Designing a nanobody against a Paenibacillus DUF1811 family protein

Target sequence: MNTRYSELSQEQLREEIERLEKELAKAESAWQENVIRQKAYMAKSYLMKGLQLPQGTYRVGHEPRTFQLERMNGIMAWGRWDDGEEGAVPIAALLLP

Starting nanobody, numbered sequentially along the chain: QVQLVESGGGLVQAGGSLRLSCAASGRTLNDYLVGWFRQAPGKERDIVAAISFSSGRAYYADSVKGRFTISRDNAKNTVYLQMNSLKPEDTAVYYCNADLGPALLASGDDSWGQGTQVTVSS

Backbone model:
């Protein structure tokens, strides 16, 4: 049913991102928007795989909290939100300062 | 939407330098993260460097850190990639793209252009 994004080519990832962005424009609920947005951030993060992001504080797309990046593992940034919660964020969701 | 055109490629000997340009038209790049990618024959495109156009903050893949410098010129709406100490393994078609980072509401004419060929001979 679903091919994992890690298995898609760069061209397939770009096509999937375009599809998801069109779906986001048509979403009927905040819940639906969140699901589509998370998929899009995951797909975009695979396009950015290999980029080195330093430790530090980042703004995150569609999120009022800031994120303290402590380490990277693959396409995920691991760290803490400004409210102290531990978490992981796909790198494409980070606003690079 | 934003259209990006790459230029500046060519043939150089190992150890040489080239400067690539990525000129944007349509909209200013102020709200974009712009990346340089490269694709060697038979391989996938890989990100090489990215820059926040507004702040000028730059990020690099490990394979080019210290040799390549990404920069921008706000007045010319252009991103550059200065490539020094070139190696044969840097041989690739180089592309720029602005559909990076957290923006998801851009209507996505983010197709790849033809790119600019860089060939490094030994």
């Amino acid at each position: 049913m679903n091919t994992r994004y890690s298995e898609l080519s760069q061209e397939q990832l770009r096509e999937e991102i375009e599809r998801l962005e069109k779906e986001l424009a048509k979403a009927e609920s905040a819940w639906q928007e969140n699901v589509i947005r998370q998929k899009a951030y995951m797909a975009k993060s695979y396009l950015m795989k290999g980029l080195q992001l330093p430790q530090g504080t980042y703004r995150v797309g569609h999120e009022p909290r800031t994120f303290q990046l402590e380490r990277m593992n693959g396409i995920m940034a691991w760290g803490r939100w400004d409210d102290g919660e531990e978490g992981a964020v796909p790198i494409a969701a980070l606003l690079l300062p | 939407q934003v259209q990006l055109v790459e230029s500046g490629g060519g043939l150089v000997q190992a150890g040489g330098s080239l400067r690539l340009s990525c000129a944007a038209s349509g909209r200013t790049l102020n709200d974009y993260l712009v990346g340089w990618f490269r694709q060697a024959p038979g391989k996938e495109r890989d990100i090489v460097a990215a820059i926040s156009f507004s702040s000028g903050r730059a990020y690099y893949a490990d394979s080019v850190k210290g040799r390549f410098t990404i920069s921008r010129d706000n007045a010319k709406n252009t991103v550059y990639l200065q490539m020094n100490s070139l190696k044969p393994e840097d041989t690739a078609v180089y592309y720029c793209n602005a559909d990076l980072g957290p923006a998801l509401l851009a209507s996505g004419d983010d197709s790849w252009g033809q790119g600019t060929q860089v060939t490094v001979s030994s």

All structures and binding changes here are computer predictions, and none was measured in the lab.

Step 1. The replacements are R to F at position 57 and P to W at position 102, and the variant scores about level with its parent sequence, the starting design. In CDR2, R57 rests against target P97, which F57 only grazes. In CDR3, P102 packs against target Y41, A93, L94 and L95. W102 keeps the packing on A93 and L95 and adds a backbone hydrogen bond with target A92. Gains and losses may cancel, and neither replacement is kept.

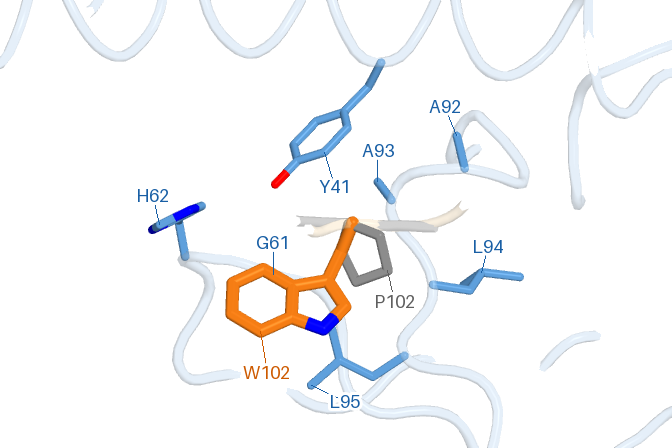
P to W at position 102, with the old side chain in gray, the new one in orange and target residues, including Y41 and A92 to L95, in blue. Here and below, any dashes link polar atoms that lie close in one sampled model; the discussion ignores those that don't recur across predictions.

Step 2. With D to Y at position 109 and D to S at position 110, predicted affinity rises. Binder D110 lies near target E18, a like charge, whereas S110 is neutral and hydrogen-bonds through its backbone to target R14. Position 109 has no lasting contact before or after. Relief of repulsion is a plausible cause, though the two effects cannot be separated. This variant becomes the parent sequence.

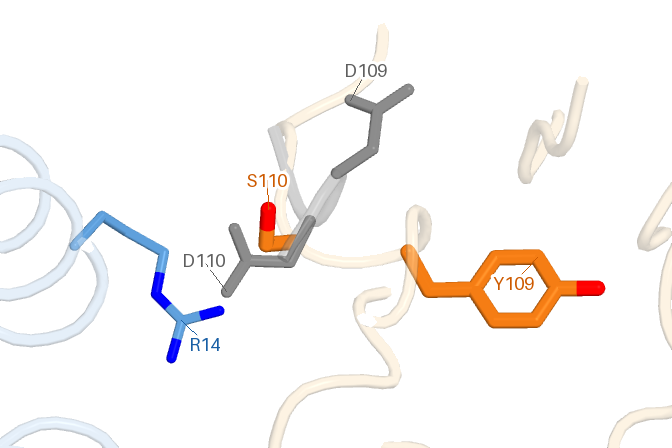
D to S at position 110 and D to Y at position 109, shown with target R14.

Step 3. Replacing L with I at position 100 makes the modelled interaction weaker. L100 packs on target M48, and I100 reaches target L47 as well. However, binder D99 loses its salt bridge to target K44, and binder P102 stops packing on target Y41. Isoleucine branches close to the backbone, which may disturb the surrounding CDR3 loop. L100 stays.

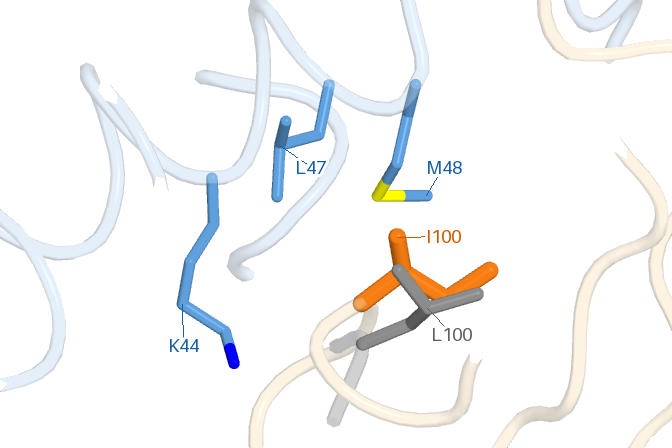
L to I at position 100, beside target K44, L47 and M48.

Step 4. The pair Y to V at position 32 and G to Y at position 101 is strongly disfavored by the calculation. Position 32, in CDR1, has no regular contact in either form. Y101 packs on target Y41 but lacks the backbone hydrogen bond from G101 to target K44, and binder L100 leaves target M48. The loop may need glycine's small size or flexibility, although V32 could also contribute. Both are dropped.

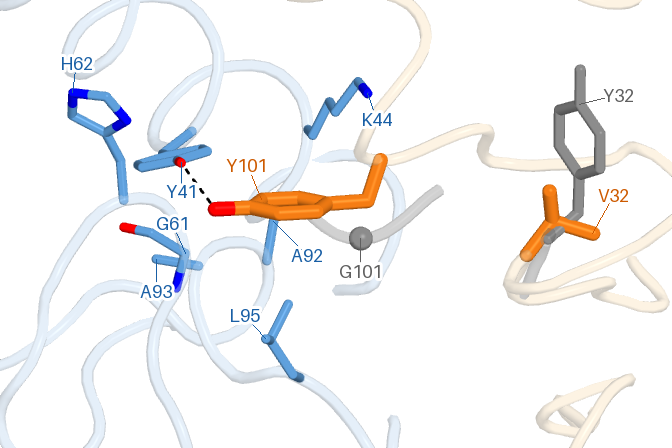
G to Y at position 101 and Y to V at position 32, with the old binder laid onto the new pose and target residues including Y41 and K44.

Step 5. With S to R at position 52, the design is expected to be a stronger binder. S52, in CDR2, only brushes the end of the target chain. The longer R52 packs on target L95 and P97 and hydrogen-bonds to the backbone of L96, while binder Y59 gains a hydrogen bond to the backbone of P97. Arginine's reach and hydrogen-bond donors appear to suit this exposed backbone. R52 joins the parent sequence.

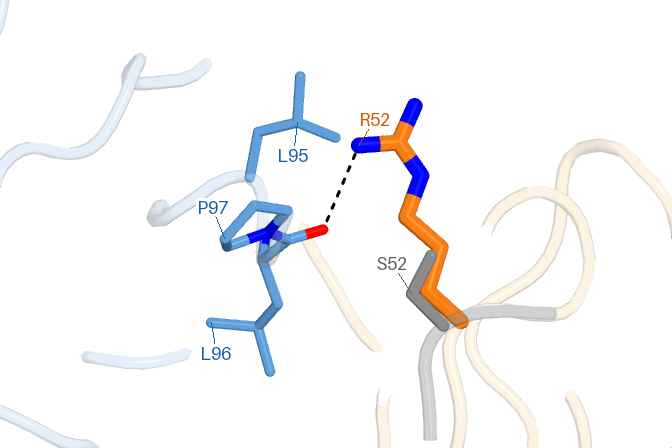
S to R at position 52, next to target L95, L96 and P97.

Step 6. A variant with R to Y at position 52 and P to M at position 102 scores below the parent sequence. Y52 still packs on the target's tail, now hydrogen-bonding to the backbone of L95 instead of L96. M102 makes a backbone hydrogen bond to target K44 but gives up proline's packing on Y41 and A93 to L95. Binder L33 and R45 also lose their contacts with target L96 and Q10, respectively. Lost packing is a likely cost, and the pair is rejected.

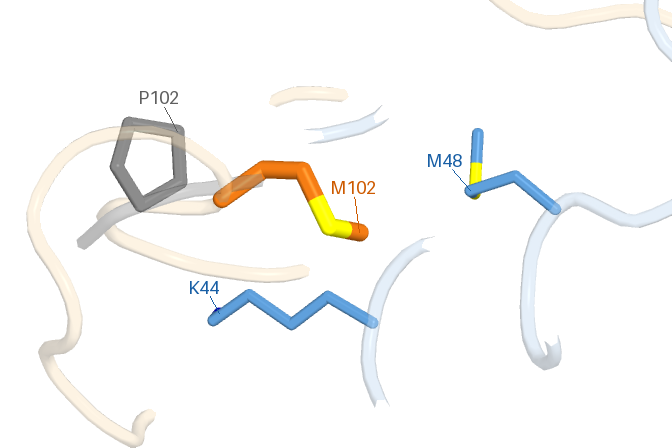
P to M at position 102, with target K44 and M48 and the old binder laid onto the new pose.

Step 7. Together, A to E at position 103 and Y to E at position 109 are favored by the calculation. Position 103 keeps its backbone hydrogen bond to target K44, and position 109 still has no stable partner. A few contacts elsewhere disappear, including the packing of binder R52 on target L95, so the contacts do not explain the gain. Both glutamates are carried forward.

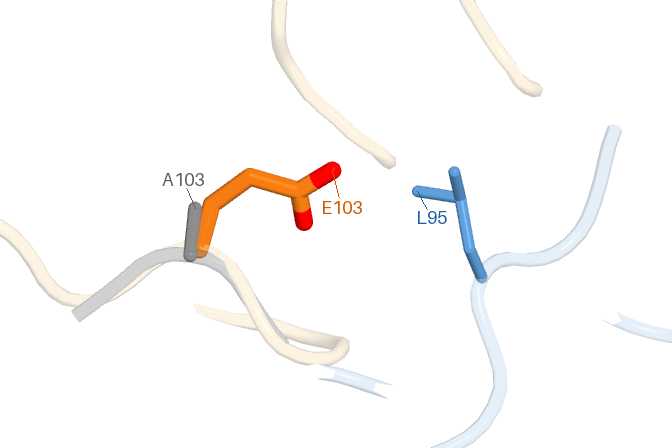
A to E at position 103, shown with target L95.

Step 8. Changing N to S at position 30 leaves predicted affinity essentially unchanged. Neither side chain at this CDR1 position holds a contact with the target, so a swap between small polar residues has little to act on. N30 remains.

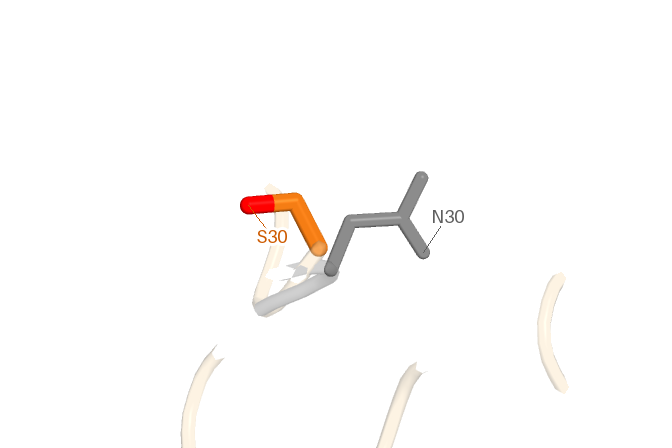
N to S at position 30, with no target residue near enough to be drawn.

Step 9. After A to D at position 50 and S to T at position 110, predicted affinity falls sharply. The nanobody adopts a different pose. A50 packs on target L51, whereas D50 forms a salt bridge with target R14. Position 110 moves from the fringe of target R14 and E18 to target K49. A charge facing L51 may be incompatible with the original fit, and the new salt bridge does not rescue the design. Neither is kept.

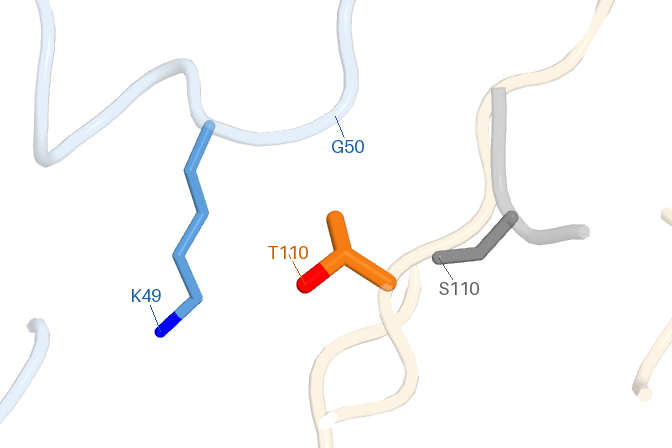
S to T at position 110, with target K49 and G50 and the old binder laid onto the new pose.

Step 10. The single replacement D to L at position 99 gives a weaker modelled interaction. In the parent sequence, D99 forms salt bridges with target R14 and K44, despite lying near target E21. L99 cannot pair with these charges and only skims target L47 and M48. Binder L100 loses its packing too, and G101 its hydrogen bond. The aspartate's attractions apparently outweigh its repulsion, and it stays.

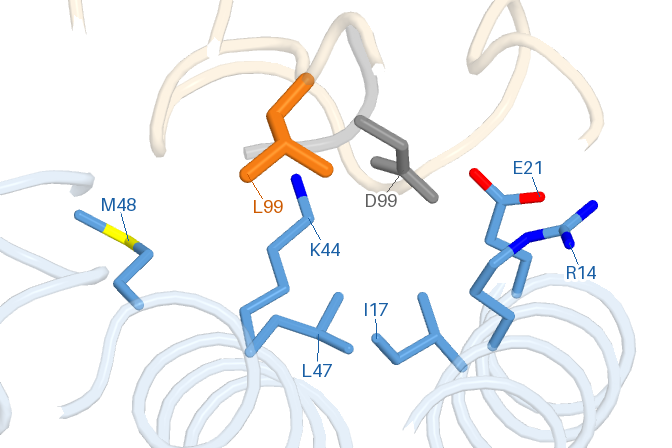
D to L at position 99, among target R14, E21, K44, L47 and M48.

Step 11. With G to N at position 108, the variant scores about the same as the parent sequence. G108 makes only slight contact with target E18, and N108 finds no steady partner. Binder P102 regains a backbone hydrogen bond to target Y41, without evident benefit. The parent sequence is unchanged.

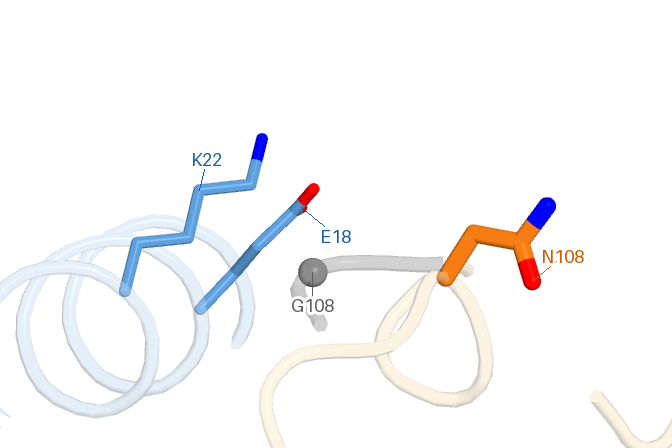
G to N at position 108, near target E18 and K22.

Step 12. The calculation is largely indifferent to S to D at position 111. S111 lies at the edge of target R14 and E18, and D111 puts a negative charge close to E18. Like charges evidently need not be costly at the rim, perhaps because water screens them or R14 compensates. S111 is retained.

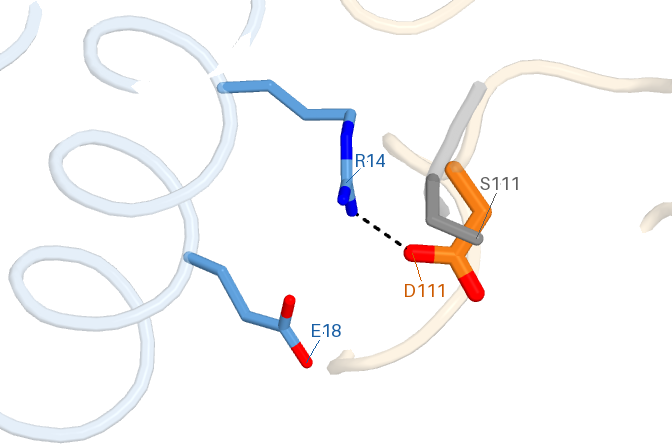
S to D at position 111, beside target R14 and E18.

Step 13. With Y to F at position 59 and G to N at position 101, the design is expected to be a much weaker binder. F59 preserves the packing on target L51, L53, P54 and L96, but has no hydroxyl to bond with the backbone of P97. N101 loses glycine's hydrogen bond to target K44. Either loss could matter, though the result echoes the replacement of G101 in step 4. Both are discarded.

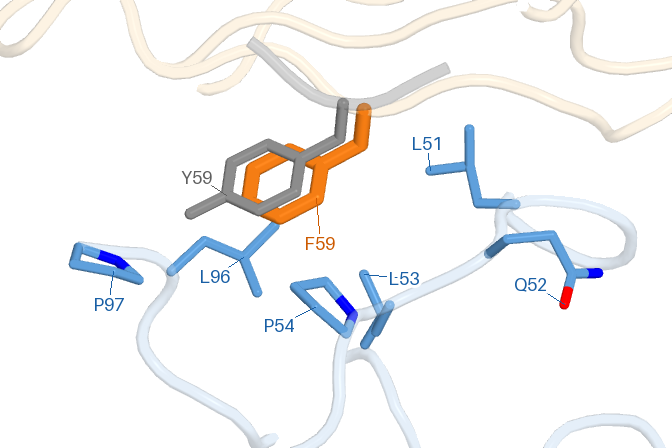
Y to F at position 59, against target L51 to P54, L96 and P97.

Step 14. Combining L to W at position 100 with P to V at position 102 scores far below the parent sequence. The bulky W100 packs on target K44 and M48 instead of L47 and M48. V102 holds none of proline's contacts, and binder G101 loses its bond to target K44. As in step 6, lost packing at position 102 accompanies a decline, though tryptophan may share the blame. The parent sequence stands.

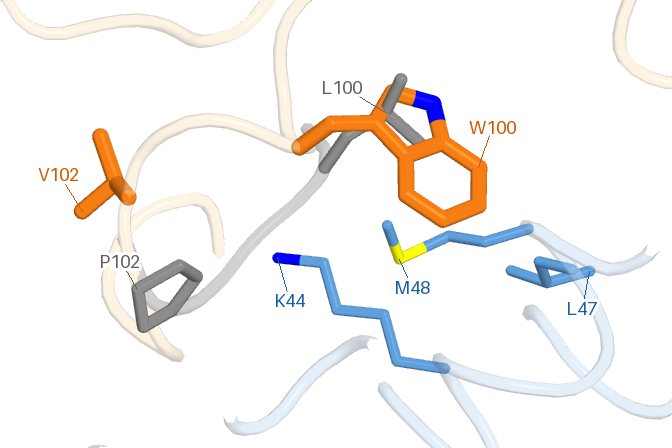
P to V at position 102 and L to W at position 100, with target K44, L47 and M48 and the old binder laid onto the new pose.

Step 15. Predicted affinity hardly moves with R to G at position 57. Removing the side chain reduces its packing on target P97 to a light touch. Taken with step 1, this suggests that the contact contributes little. R57 stays.

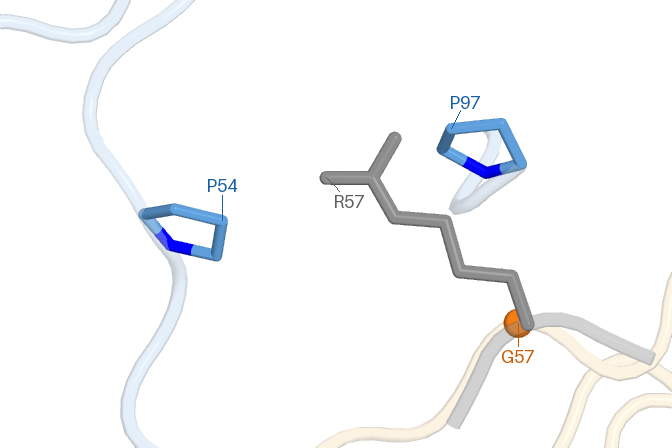
R to G at position 57, near target P54 and P97.

Step 16. For R to I at position 52 with G to Y at position 108, the modelled interaction gets much weaker. No reliable pose emerges, so the new contacts cannot be read. Isoleucine's side chain cannot make the hydrogen bond from R52 to the backbone of target L96, which may matter, but the large ring at position 108 could also interfere. Neither is adopted.

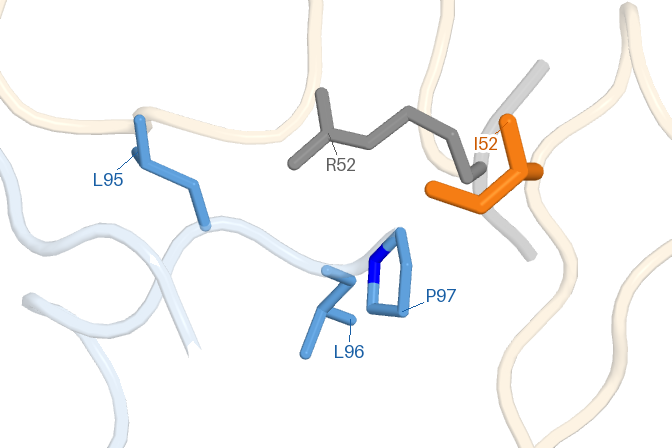
R to I at position 52, shown with target L95, L96 and P97.

Step 17. The replacements L to Y at position 105 and E to S at position 109 leave the modelled interaction about as strong as before. Y105 loses the backbone hydrogen bond from L105 to target E21, and position 109 remains without a lasting contact. Both sites seem tolerant, at least in this combination. The parent sequence is kept.

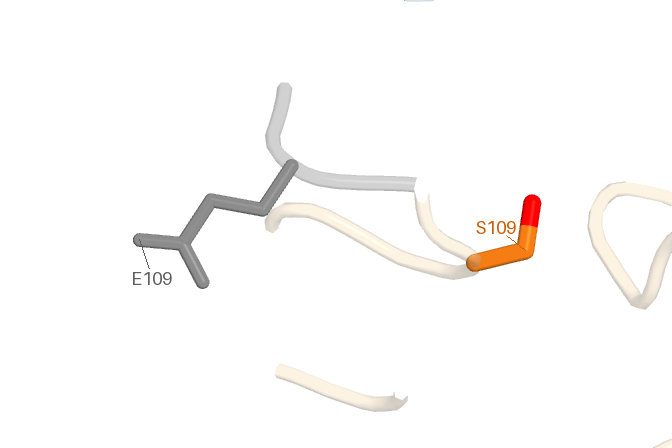
E to S at position 109, with the old binder laid onto the new pose and no target residue close enough to draw.

Step 18. The calculation heavily disfavors A to E at position 50 with G to Q at position 101. The complex cannot be placed with confidence. In the parent sequence, A50 packs on target L51 and G101 bonds to target K44, and both now carry larger, polar side chains. The outcome agrees with steps 4, 9 and 13, although neither position is ever changed alone. The pair is dropped.

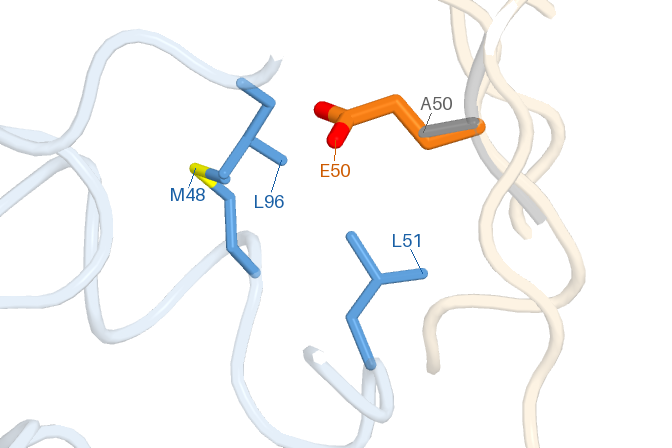
A to E at position 50, with target M48, L51 and L96 and the variant laid onto the earlier design's pose.

The best design is the parent sequence from step 7, which differs from the start by S to R at position 52, A to E at position 103, D to E at position 109 and D to S at position 110. It scores far above the starting design, and its predicted interface is confident.

Final sequence: QVQLVESGGGLVQAGGSLRLSCAASGRTLNDYLVGWFRQAPGKERDIVAAIRFSSGRAYYADSVKGRFTISRDNAKNTVYLQMNSLKPEDTAVYYCNADLGPELLASGESSWGQGTQVTVSS

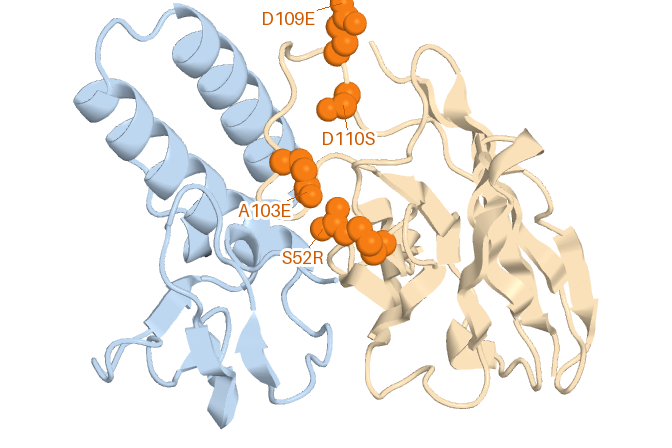
The whole final complex, with the target in pale blue, the binder in pale orange and the side chains that differ from the start as orange spheres.

Against this target, the predictions favor a CDR3 fitted closely around target K44. Binder D99 supplies an acid between target R14 and K44, L100 packs on target L47 and M48, and G101 hydrogen-bonds to K44 through its backbone. Binder P102 covers target Y41 and A93 to L95, a role tryptophan can partly fill. Binder L104, which is never varied, lies against target L24, R37, A40, Y41 and K44.

On the CDR2 side, the favored design has a small nonpolar residue at position 50 against target L51, along with side chains that both pack and donate hydrogen bonds to the target's tail, namely R52 and Y59. Binder positions 30, 57 and 111 appear permissive. E103, E109 and S110 arrive in favored pairs, but their individual contributions are unresolved.

The predictions argue against removing the acid at binder position 99 or putting isoleucine at position 100. On the evidence of paired replacements, they also discourage an acid at position 50, anything larger than glycine at position 101, and residues at position 102 that give up its hydrophobic packing.